Designing a nanobody against a Kaiserbacteria peptidyl-prolyl isomerase

The target is a peptidyl-prolyl cis-trans isomerase from Candidatus Kaiserbacteria, or possibly one domain of it. The binder is a 120-residue nanobody.

Target sequence: MATYERDALKAEGFHIRDVRYGKGKEAMSRSEVAMHYTLETISGTMIRDTRAAGDEPYAFTIGAGNTIPGMSIGMLGMREGGVRTLVIPPQYAYGDKVTTGIPKGEAMVFTVSLISVK

Starting nanobody: QVQLQESGGGLVQPGGSLRLSCAASGSSVSDYVMGWYRQDPGKGRELVALILLRGSTYYAGSVKGRFTISRDNAKNTVYLEMSSLKPEDTAVYYCNARRYTSPFSADNFWGQGTQVTVSS

Predicted complex (target, then binder):
């Protein structure tokens, strides 16, 4: 993702930070990906940790529409083996709708470990 | 349940313009993340543009600057204004309405699609 695109997202409260750059295949629109992730509140309360839960990597197709816009947009350009933190504001998710564990109107903090790209 | 009907597709020369419309019934477009997707035969659907619940827009890199998504709540209609059309824009274009229930789960509603063909 180009630097100027990240600056525009940052202005809306959407932050993307690469913790580790992957060396494998790039995740693009229509890519079938599998990932581990954590989901936290802004204050650091852990909501979900797929590795700690013993889950298989979560699989989905980028841009197929079942994932919130912030996840699909935020994962573009990740490479297999990479780790990325996404701060996804409500407008890139549910809006102001309350969900279990995320306070109304609060951003979600995902940390994504990209396991595979097909 | 929301029902979606696309219109406005057709044959256009390279560099031309089209406006696609997506008329909704049964529910308000303002309750959904609305989007346009496109698909070539034998391929998966590709996201083209989104208009989010608060009106922010997102565009695929391949169409940014050439396409504009908009929403008219009074007419319960979403539009895709396409300009500077290229042969690679040739596809069936689908309107989509999404209401997310979790980060990875949504109610999805699709139109039947409208063909856009860009050829000389």
């Amino acid at each position: 993702m180009a630097t100027y695109e990240r600056d525009a997202l940052k202005a809306e409260g959407f932050h993307i930070r690469d913790v580790r750059y992957g060396k494998g295949k790039e995740a693009m629109s229509r890519s079938e990906v599998a990932m581990h992730y954590t989901l936290e509140t802004i204050s650091g309360t852990m909501i979900r940790d797929t590795r700690a839960a013993g889950d298989e990597p979560y699989a989905f197709t980028i841009g197929a529409g079942n994932t919130i816009p912030g996840m699909s947009i935020g994962m573009l350009g990740m490479r297999e083996g990479g780790v990325r933190t996404l701060v996804i504001p409500p407008q890139y998710a549910y809006g102001d709708k309350v969900t279990t564990g995320i306070p109304k109107g609060e951003a979600m903090v995902f940390t994504v470990s990209l396991i595979s790209v097909k | 349940q929301v029902q979606l009907q696309e219109s406005g597709g057709g044959l256009v020369q390279p560099g031309g313009s089209l406006r696609l419309s997506c008329a909704a019934s049964g529910s308000s477009v303002s309750d959904y993340v609305m989007g346009w997707y496109r698909q070539d035969p034998g391929k998966g659907r590709e996201l083209v543009a989104l208009i989010l619940l608060r009106g922010s827009t997102y565009y695929a890199g391949s169409v940014k600057g050439r396409f504009t998504i908009s929403r008219d709540n009074a007419k319960n209609t979403v539009y895709l204004e396409m300009s500077s059309l290229k042969p690679e824009d040739t596809a069936v274009y689908y309107c989509n309405a999404r209401r997310y229930t979790s980060p990875f789960s949504a109610d999805n509603f699709w139109g039947q699609g409208t063909q856009v063909t860009v050829s000389s």

The site centres on two target stretches, G63 to I73 and P90 to K97, together with strand residues including R30, M35, Y37 and Y58. Numbering runs sequentially along each chain and follows no antibody scheme. All structures and binding outcomes here are computed, not measured. Replacements are always in the binder, and the starting nanobody is the first running best.

1. Problem: What does V33I/Y100F, in CDR1 and CDR3, do to the starting design? Solution: Predicted binding is stronger, and both replacements are kept. Binder I33 rests on target P69, as valine did. F100 gives up tyrosine's hydrogen bonds to the backbone of target G65 and T67 but still lies against target T67, I68, P69 and Y94, while the framework gains contacts with target G63 to G65. The hydroxyl seems dispensable, though neither replacement can be credited alone.

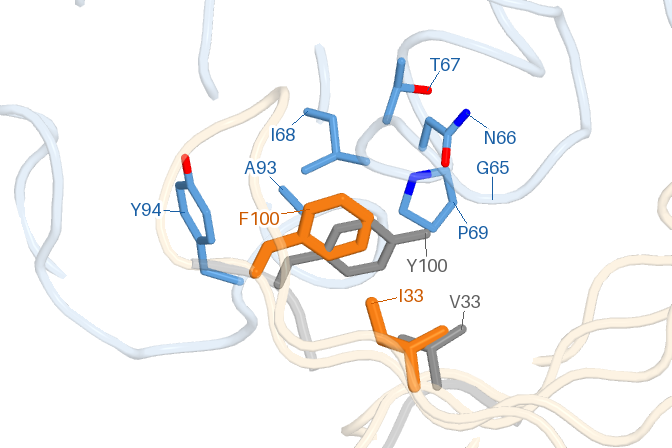
Y100F and V33I beside target G65 to P69 and Y94, with old side chains gray, new ones orange and target residues blue. Throughout, dashed lines are the polar contacts of just the one model drawn; a bond that most other predictions lack is treated as absent in the text.

2. Problem: How does R98K, in CDR3, compare with the running best? Solution: Predicted binding is about the same, and arginine stays. Lysine keeps the positive charge and the contact with target G65 but lacks arginine's hydrogen bonds to the backbone of target G65 and T67. Those bonds apparently bring little net benefit.

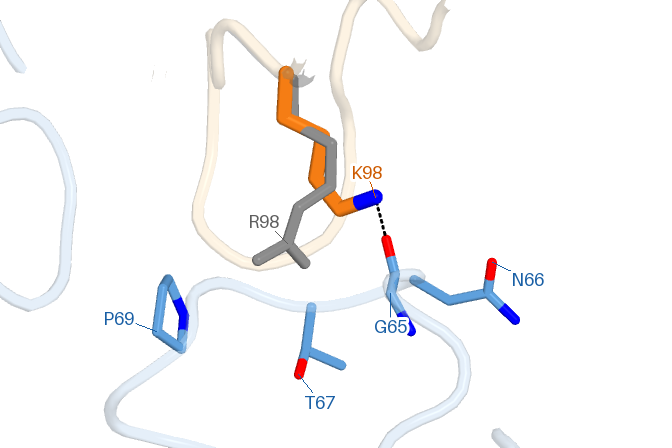
R98K with target G65, N66, T67 and P69.

3. Problem: What follows from R98Y/T101P, both in CDR3? Solution: The predicted effect is strongly negative, and the pair is dropped. Binder R98 bonded to target G65 and T67, and T101 only grazed target Y94, but the variant cannot be placed reliably on the target. A bulky ring might crowd the interface, or proline might distort CDR3. The causes cannot be separated.

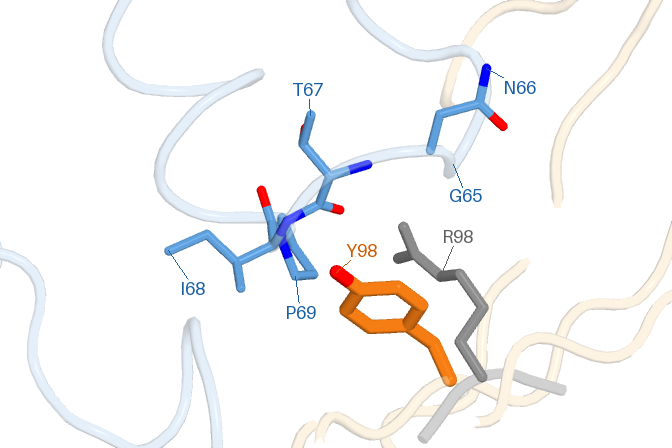
R98Y with target G65 to P69.

4. Problem: What about R98M alone? Solution: This is a better predicted binder and becomes the running best. Methionine keeps the contact with target G65 without arginine's hydrogen bonds. Since lysine changed little, the gain may come from placing a flexible, uncharged side chain where a charge would be costly to shield from water.

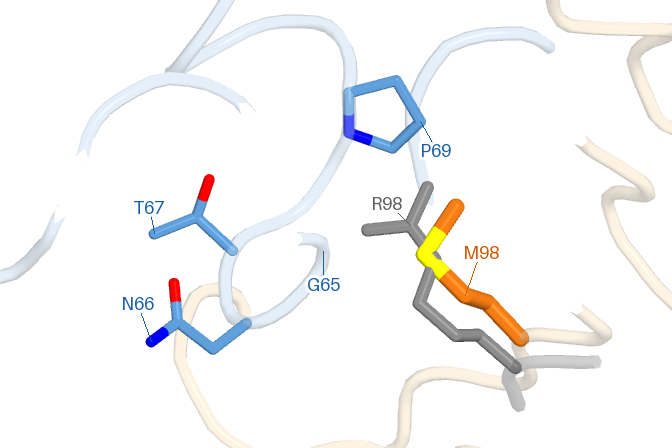
R98M with target G65, N66, T67 and P69.

5. Problem: How does the CDR2 pair L53F/S56H fare? Solution: Predicted binding is stronger, and both are carried forward. Binder L53 met only target Y94, whereas F53 lies across target Q91, A93, Y94 and G95 and forms a backbone-to-backbone hydrogen bond with Q91. H56 exchanges serine's hydrogen bond to target E12 for packing against E12 and Q91. Broader coverage of the target loop plausibly helps, though either replacement could be responsible.

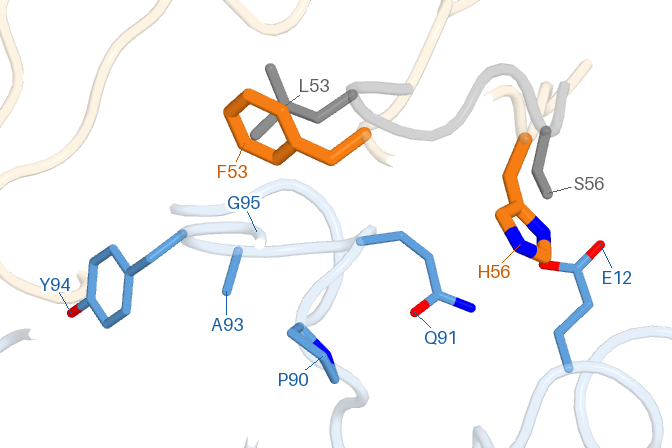
L53F and S56H with target E12, Q91, A93, Y94 and G95.

6. Problem: What happens with F53V in CDR2 and F104Y in CDR3? Solution: Predicted binding is much weaker, so neither is kept. V53 has no lasting hold on the target loop that phenylalanine covered. Binder F104 sat among target M35, Y37, Y58, T67 and M71, but Y104 merely brushes target R48, and binder P103 loses target I68 and F110. With both CDRs disturbed, the added hydroxyl cannot be singled out.

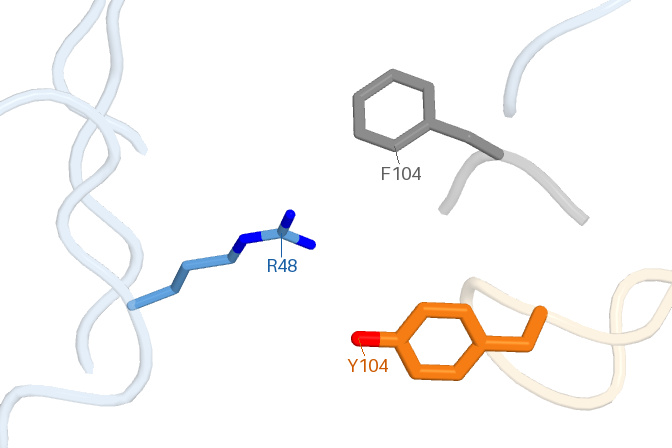
F104Y with target R48, the old binder laid onto the new pose.

7. Problem: Does S102G, in CDR3, alter predicted binding? Solution: The predicted effect is neutral, and serine stays. Both residues only skim target I68 and Y94, so the serine side chain probably contributes little.

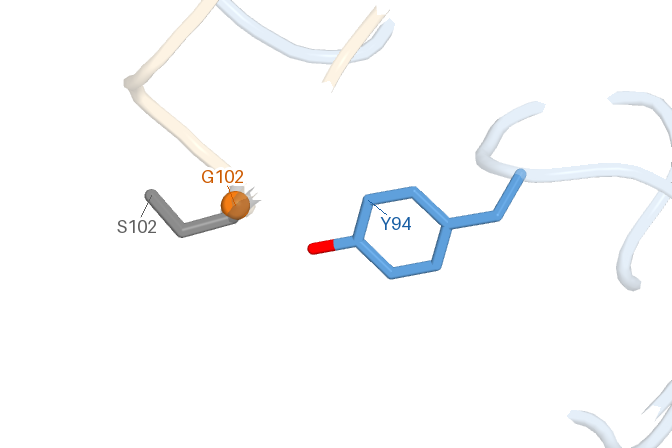
S102G with target Y94.

8. Problem: What is the effect of F53K in CDR2? Solution: The variant is a far poorer predicted binder and is set aside. Lysine loses the ring's packing and the backbone bond to target Q91, and it brings a positive charge near target K97. Binder L52 also leaves target P69. This single replacement shows that position 53 matters, probably through lost packing compounded by repulsion.

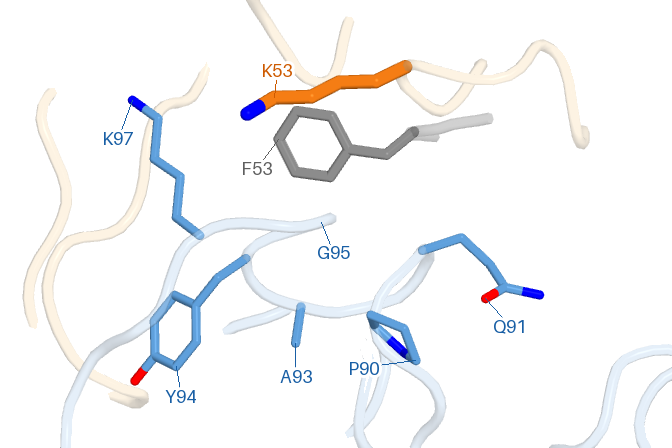
F53K with target Q91, A93, Y94, G95 and K97.

9. Problem: How does L52G/T101I, spanning CDR2 and CDR3, compare? Solution: Predicted binding is much weaker, and the running best stands. Binder L52 nestled against target P69, Q91 and Y92, while glycine hardly reaches Q91. I101 remains peripheral, as threonine was. Binder F53 loses its hold on target Q91 and A93, suggesting that leucine helps seat its neighbour, although T101I may contribute to the loss.

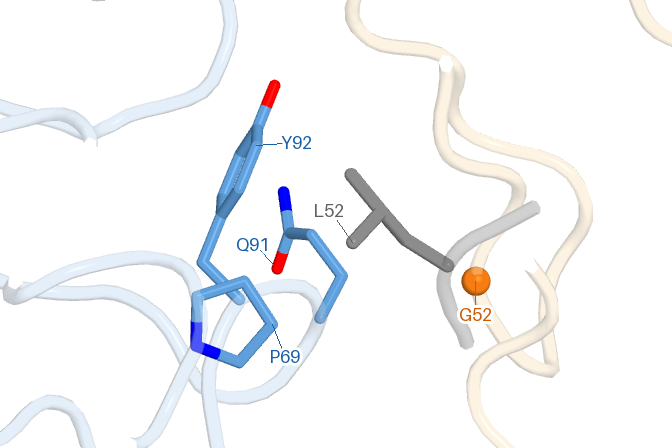
L52G with target P69, Q91 and Y92.

10. Problem: What comes of F53M/Y58R, both in CDR2? Solution: The predicted effect is strongly negative, and both are discarded. Binder F53 covered the target loop around Y94 and binder Y58 leaned on target I73, but the variant has no dependable modelled position. Removing both rings may cost too much packing, though there are no new contacts to confirm this.

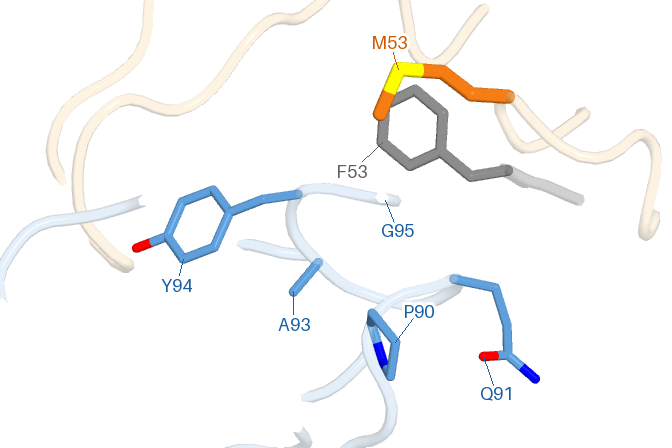
F53M with target P90, Q91, A93, Y94 and G95.

11. Problem: What do V29I in CDR1 and A106G in CDR3 do together? Solution: Predicted binding is much stronger, making this the running best. Neither position touches the target consistently, before or after. Elsewhere, binder Y37 gains target G63, binder R45 packs against target A64 and bonds to its backbone, and F100 loses target Y94. A change in loop shape might seat the framework better, but direct contacts explain neither the gain nor which replacement causes it.

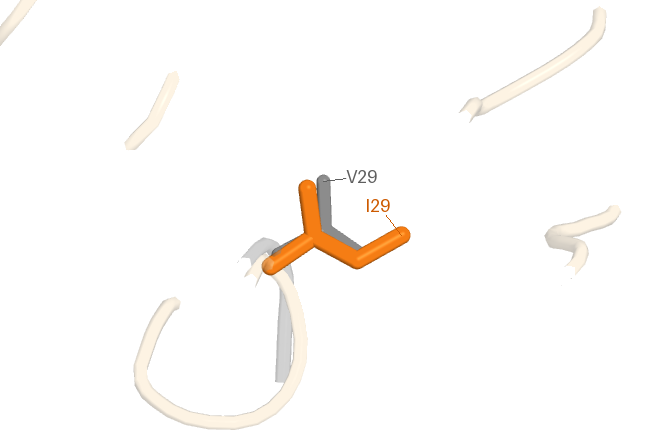
V29I, with no target residue close enough to be drawn.

12. Problem: How does L52Y/Y58V, within CDR2, turn out? Solution: This is a far poorer predicted binder and is not retained. Y52 keeps target Q91 and Y92 but loses P69. Binder V58 keeps target I73 and trades Y92 for L9. Despite new contacts near the target's N-terminus, binder F53 loses its grip on target Q91, so the altered side-chain sizes may shift CDR2 out of place.

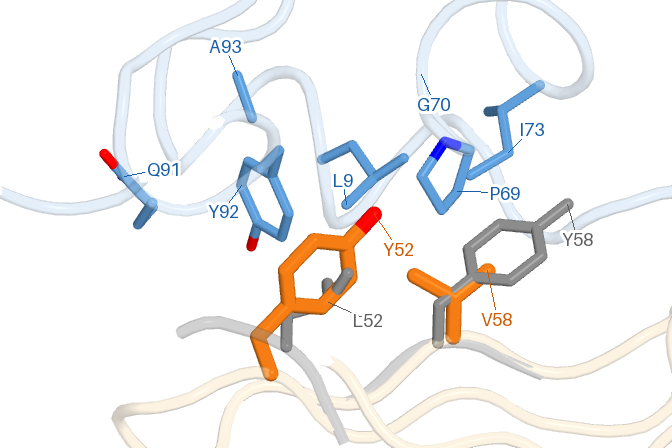
L52Y and Y58V with target L9, P69, I73, Q91 and Y92.

13. Problem: What if Y58V is paired with F53L, also in CDR2? Solution: Predicted binding is much weaker, and the pair is dropped. Leucine only grazes target Y94 and G95 and lacks the backbone bond to Q91. Binder V58 holds target I73 but swaps Y92 for Y4, and framework contacts with target S29, G63 and A64 are lost. The result fits a preference for a ring at 53 without isolating it.

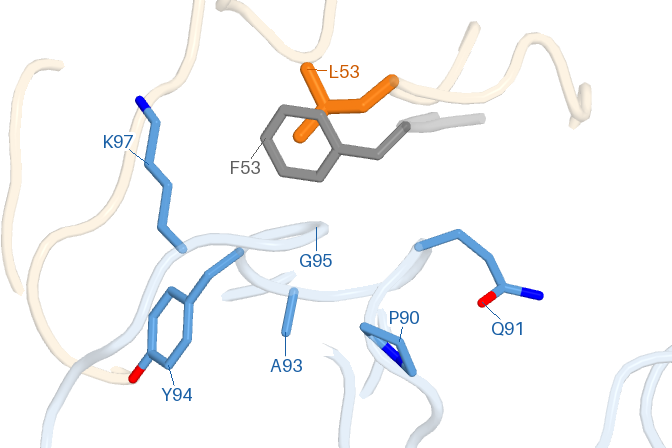
F53L with target Q91, A93, Y94 and G95.

14. Problem: What does F104R, in CDR3, do on its own? Solution: Predicted binding is essentially unchanged, and phenylalanine stays. Binder F104 fills a largely hydrophobic pocket of target M35, Y37, Y58, F60, T67 and M71, whereas arginine touches only target Y58. Binder P103 also loses packing with target I68. The contacts do not explain this tolerance, a reminder that a well-packed residue need not be essential.

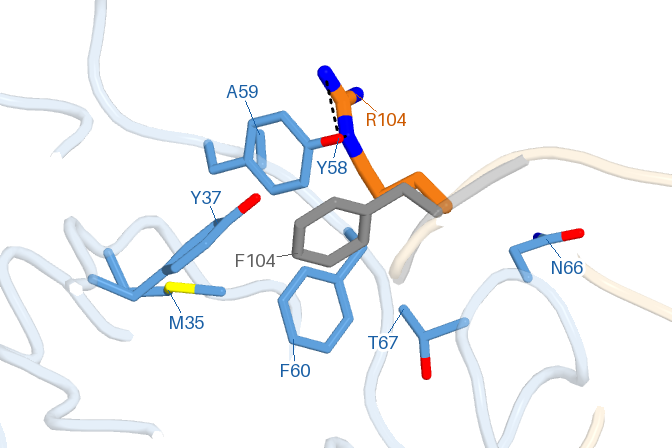
F104R with target M35, Y37, Y58, F60 and T67.

15. Problem: What is the result of L52F in CDR2 with F100K in CDR3? Solution: The predicted effect is strongly negative, so neither is adopted. F52 retains leucine's partners, target P69, Q91 and Y92, yet binder F53 loses its backbone bond to Q91. K100 keeps target T67 and I68 and exchanges N66 for Y94. Either extra bulk at 52 or a charge beside hydrophobic target I68 could be the cause.

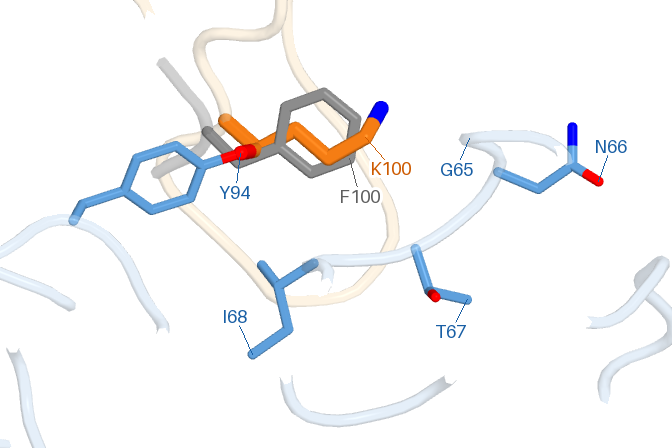
F100K with target G65 to I68 and Y94.

16. Problem: Where does L52Y/F104T, in CDR2 and CDR3, leave the design? Solution: Predicted binding is much weaker, and the running best is unchanged. Y52 meets target Q91 and G95 but loses P69 and Y92, and binder F53 slips off target Q91 and A93. T104 retains only target Y58 from the pocket. Because F104R gave up the same pocket contacts without penalty, suspicion falls more on L52Y, though this is an inference.

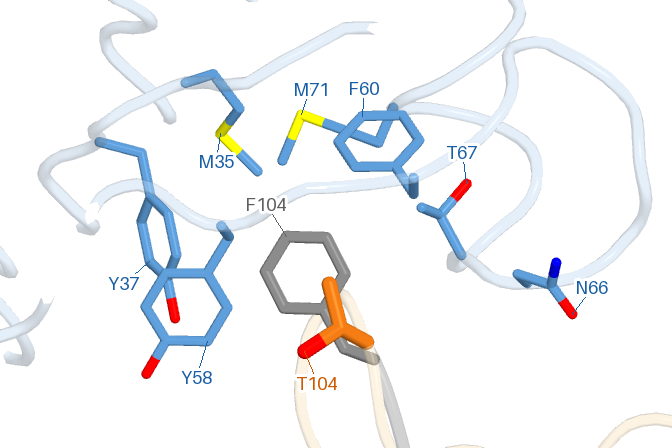
F104T with target M35, Y37, Y58, F60, T67 and M71.

17. Problem: How do the adjacent CDR2 replacements F53S/R54S fare? Solution: They give a poorer predicted binder and are not kept. S53 makes no stable contact with the loop that phenylalanine covered. S54 only brushes target Q91, giving up arginine's packing on target P90 and its salt bridge to D96. Serine is probably too short for either role, but the share of each loss is unknown.

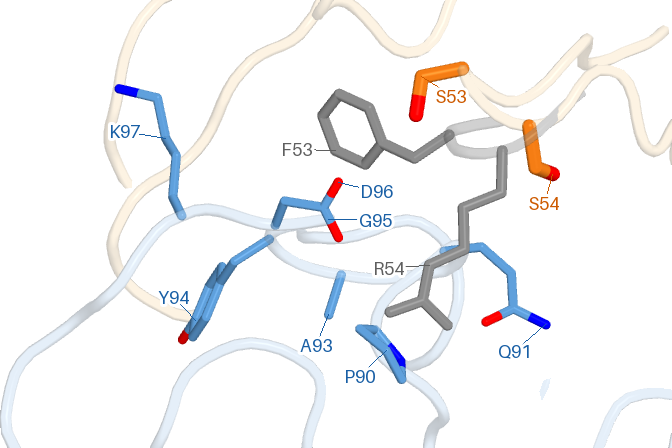
F53S and R54S with target P90, Q91, Y94 and D96.

18. Problem: What about F53G in CDR2 with F104N in CDR3? Solution: Predicted binding is weaker, and both phenylalanines stay. G53 loses hold of the target loop, binder L52 leaves target P69, and N104 keeps only target Y58. New contacts from binder F100 and P103 evidently do not compensate. Given the tolerance of F104R, the missing ring at 53 is the likelier cause.

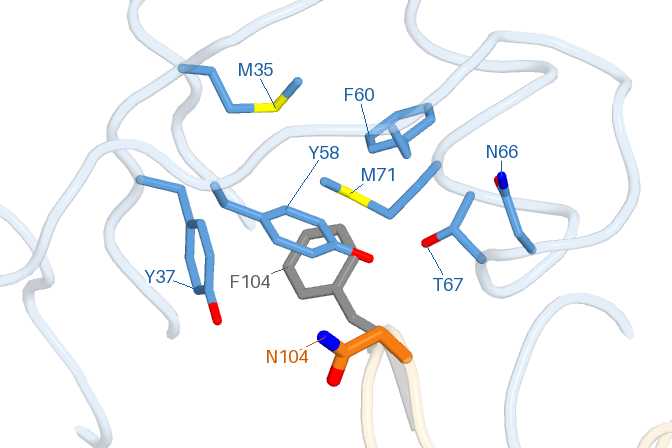
F104N with target M35, Y37, Y58, F60, T67 and M71.

19. Problem: What follows from F53T in CDR2 and N108L in CDR3? Solution: The predicted effect is strongly negative, and the pair is discarded. Threonine scarcely reaches target G95 and loses phenylalanine's other contacts. L108 rests on target N66 but cannot reproduce asparagine's hydrogen bond to the backbone of target G65. Binder R45 and E46 also lose contacts with target A64 and S29, respectively. Both replacements may contribute.

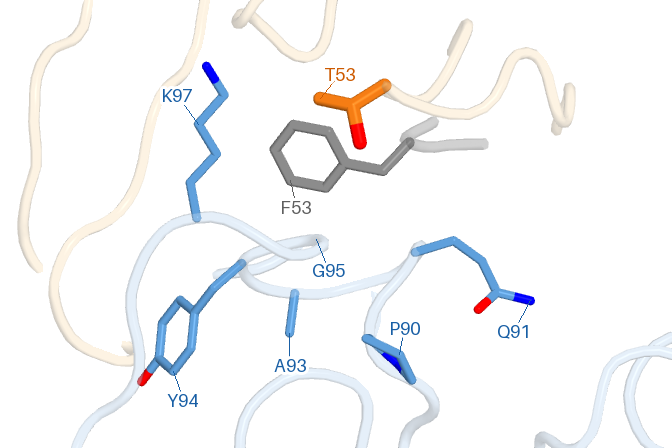
F53T with target Q91, A93, Y94 and G95.

The best design overall comes from round 11 and carries V29I/V33I/L53F/S56H/R98M/Y100F/A106G. Its predicted binding is much stronger than that of the start, and its interface is modelled with confidence.

Final nanobody: QVQLQESGGGLVQPGGSLRLSCAASGSSISDYIMGWYRQDPGKGRELVALILFRGHTYYAGSVKGRFTISRDNAKNTVYLEMSSLKPEDTAVYYCNAMRFTSPFSGDNFWGQGTQVTVSS

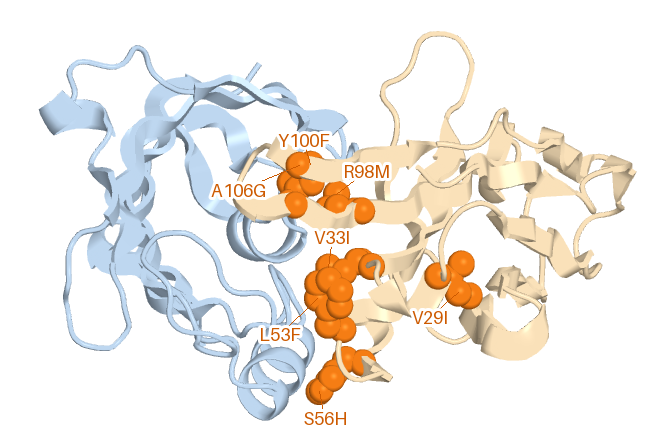
The final complex, with the target pale blue, the binder pale orange and side chains that differ from the start as orange spheres.

Against the target's P90 to D96 loop, the predictions favor phenylalanine at binder position 53, with its backbone bonded to target Q91. Every variant that removes this ring has weaker predicted binding, although only lysine is tried alone. Beside it they favor leucine at 52, against target P69, Q91 and Y92, and the best design keeps R54 paired with target D96, H56 at target E12 and binder Y58 on target I73 and Y92. Evidence for these neighbours comes only from paired replacements.

Along target G65 to P69, the predictions favor nonpolar side chains: methionine at 98 most directly, with F100 and I33 supported as a pair. Binder P103 and N108 add hydrogen bonds to the target backbone, and the framework holds target S29, R30 and G63 to G65. I29 with G106 is favored despite making no steady contact. Binder F104 fills the hydrophobic pocket, but arginine is tolerated there, as is glycine at 102.

The predictions argue against lysine at 53, near target K97, and against small or aliphatic residues there. With less certainty about the individual causes, they also disfavor glycine or a ring at 52, removing the binder's ring at 58, and the combinations containing R98Y, T101P, F100K or N108L.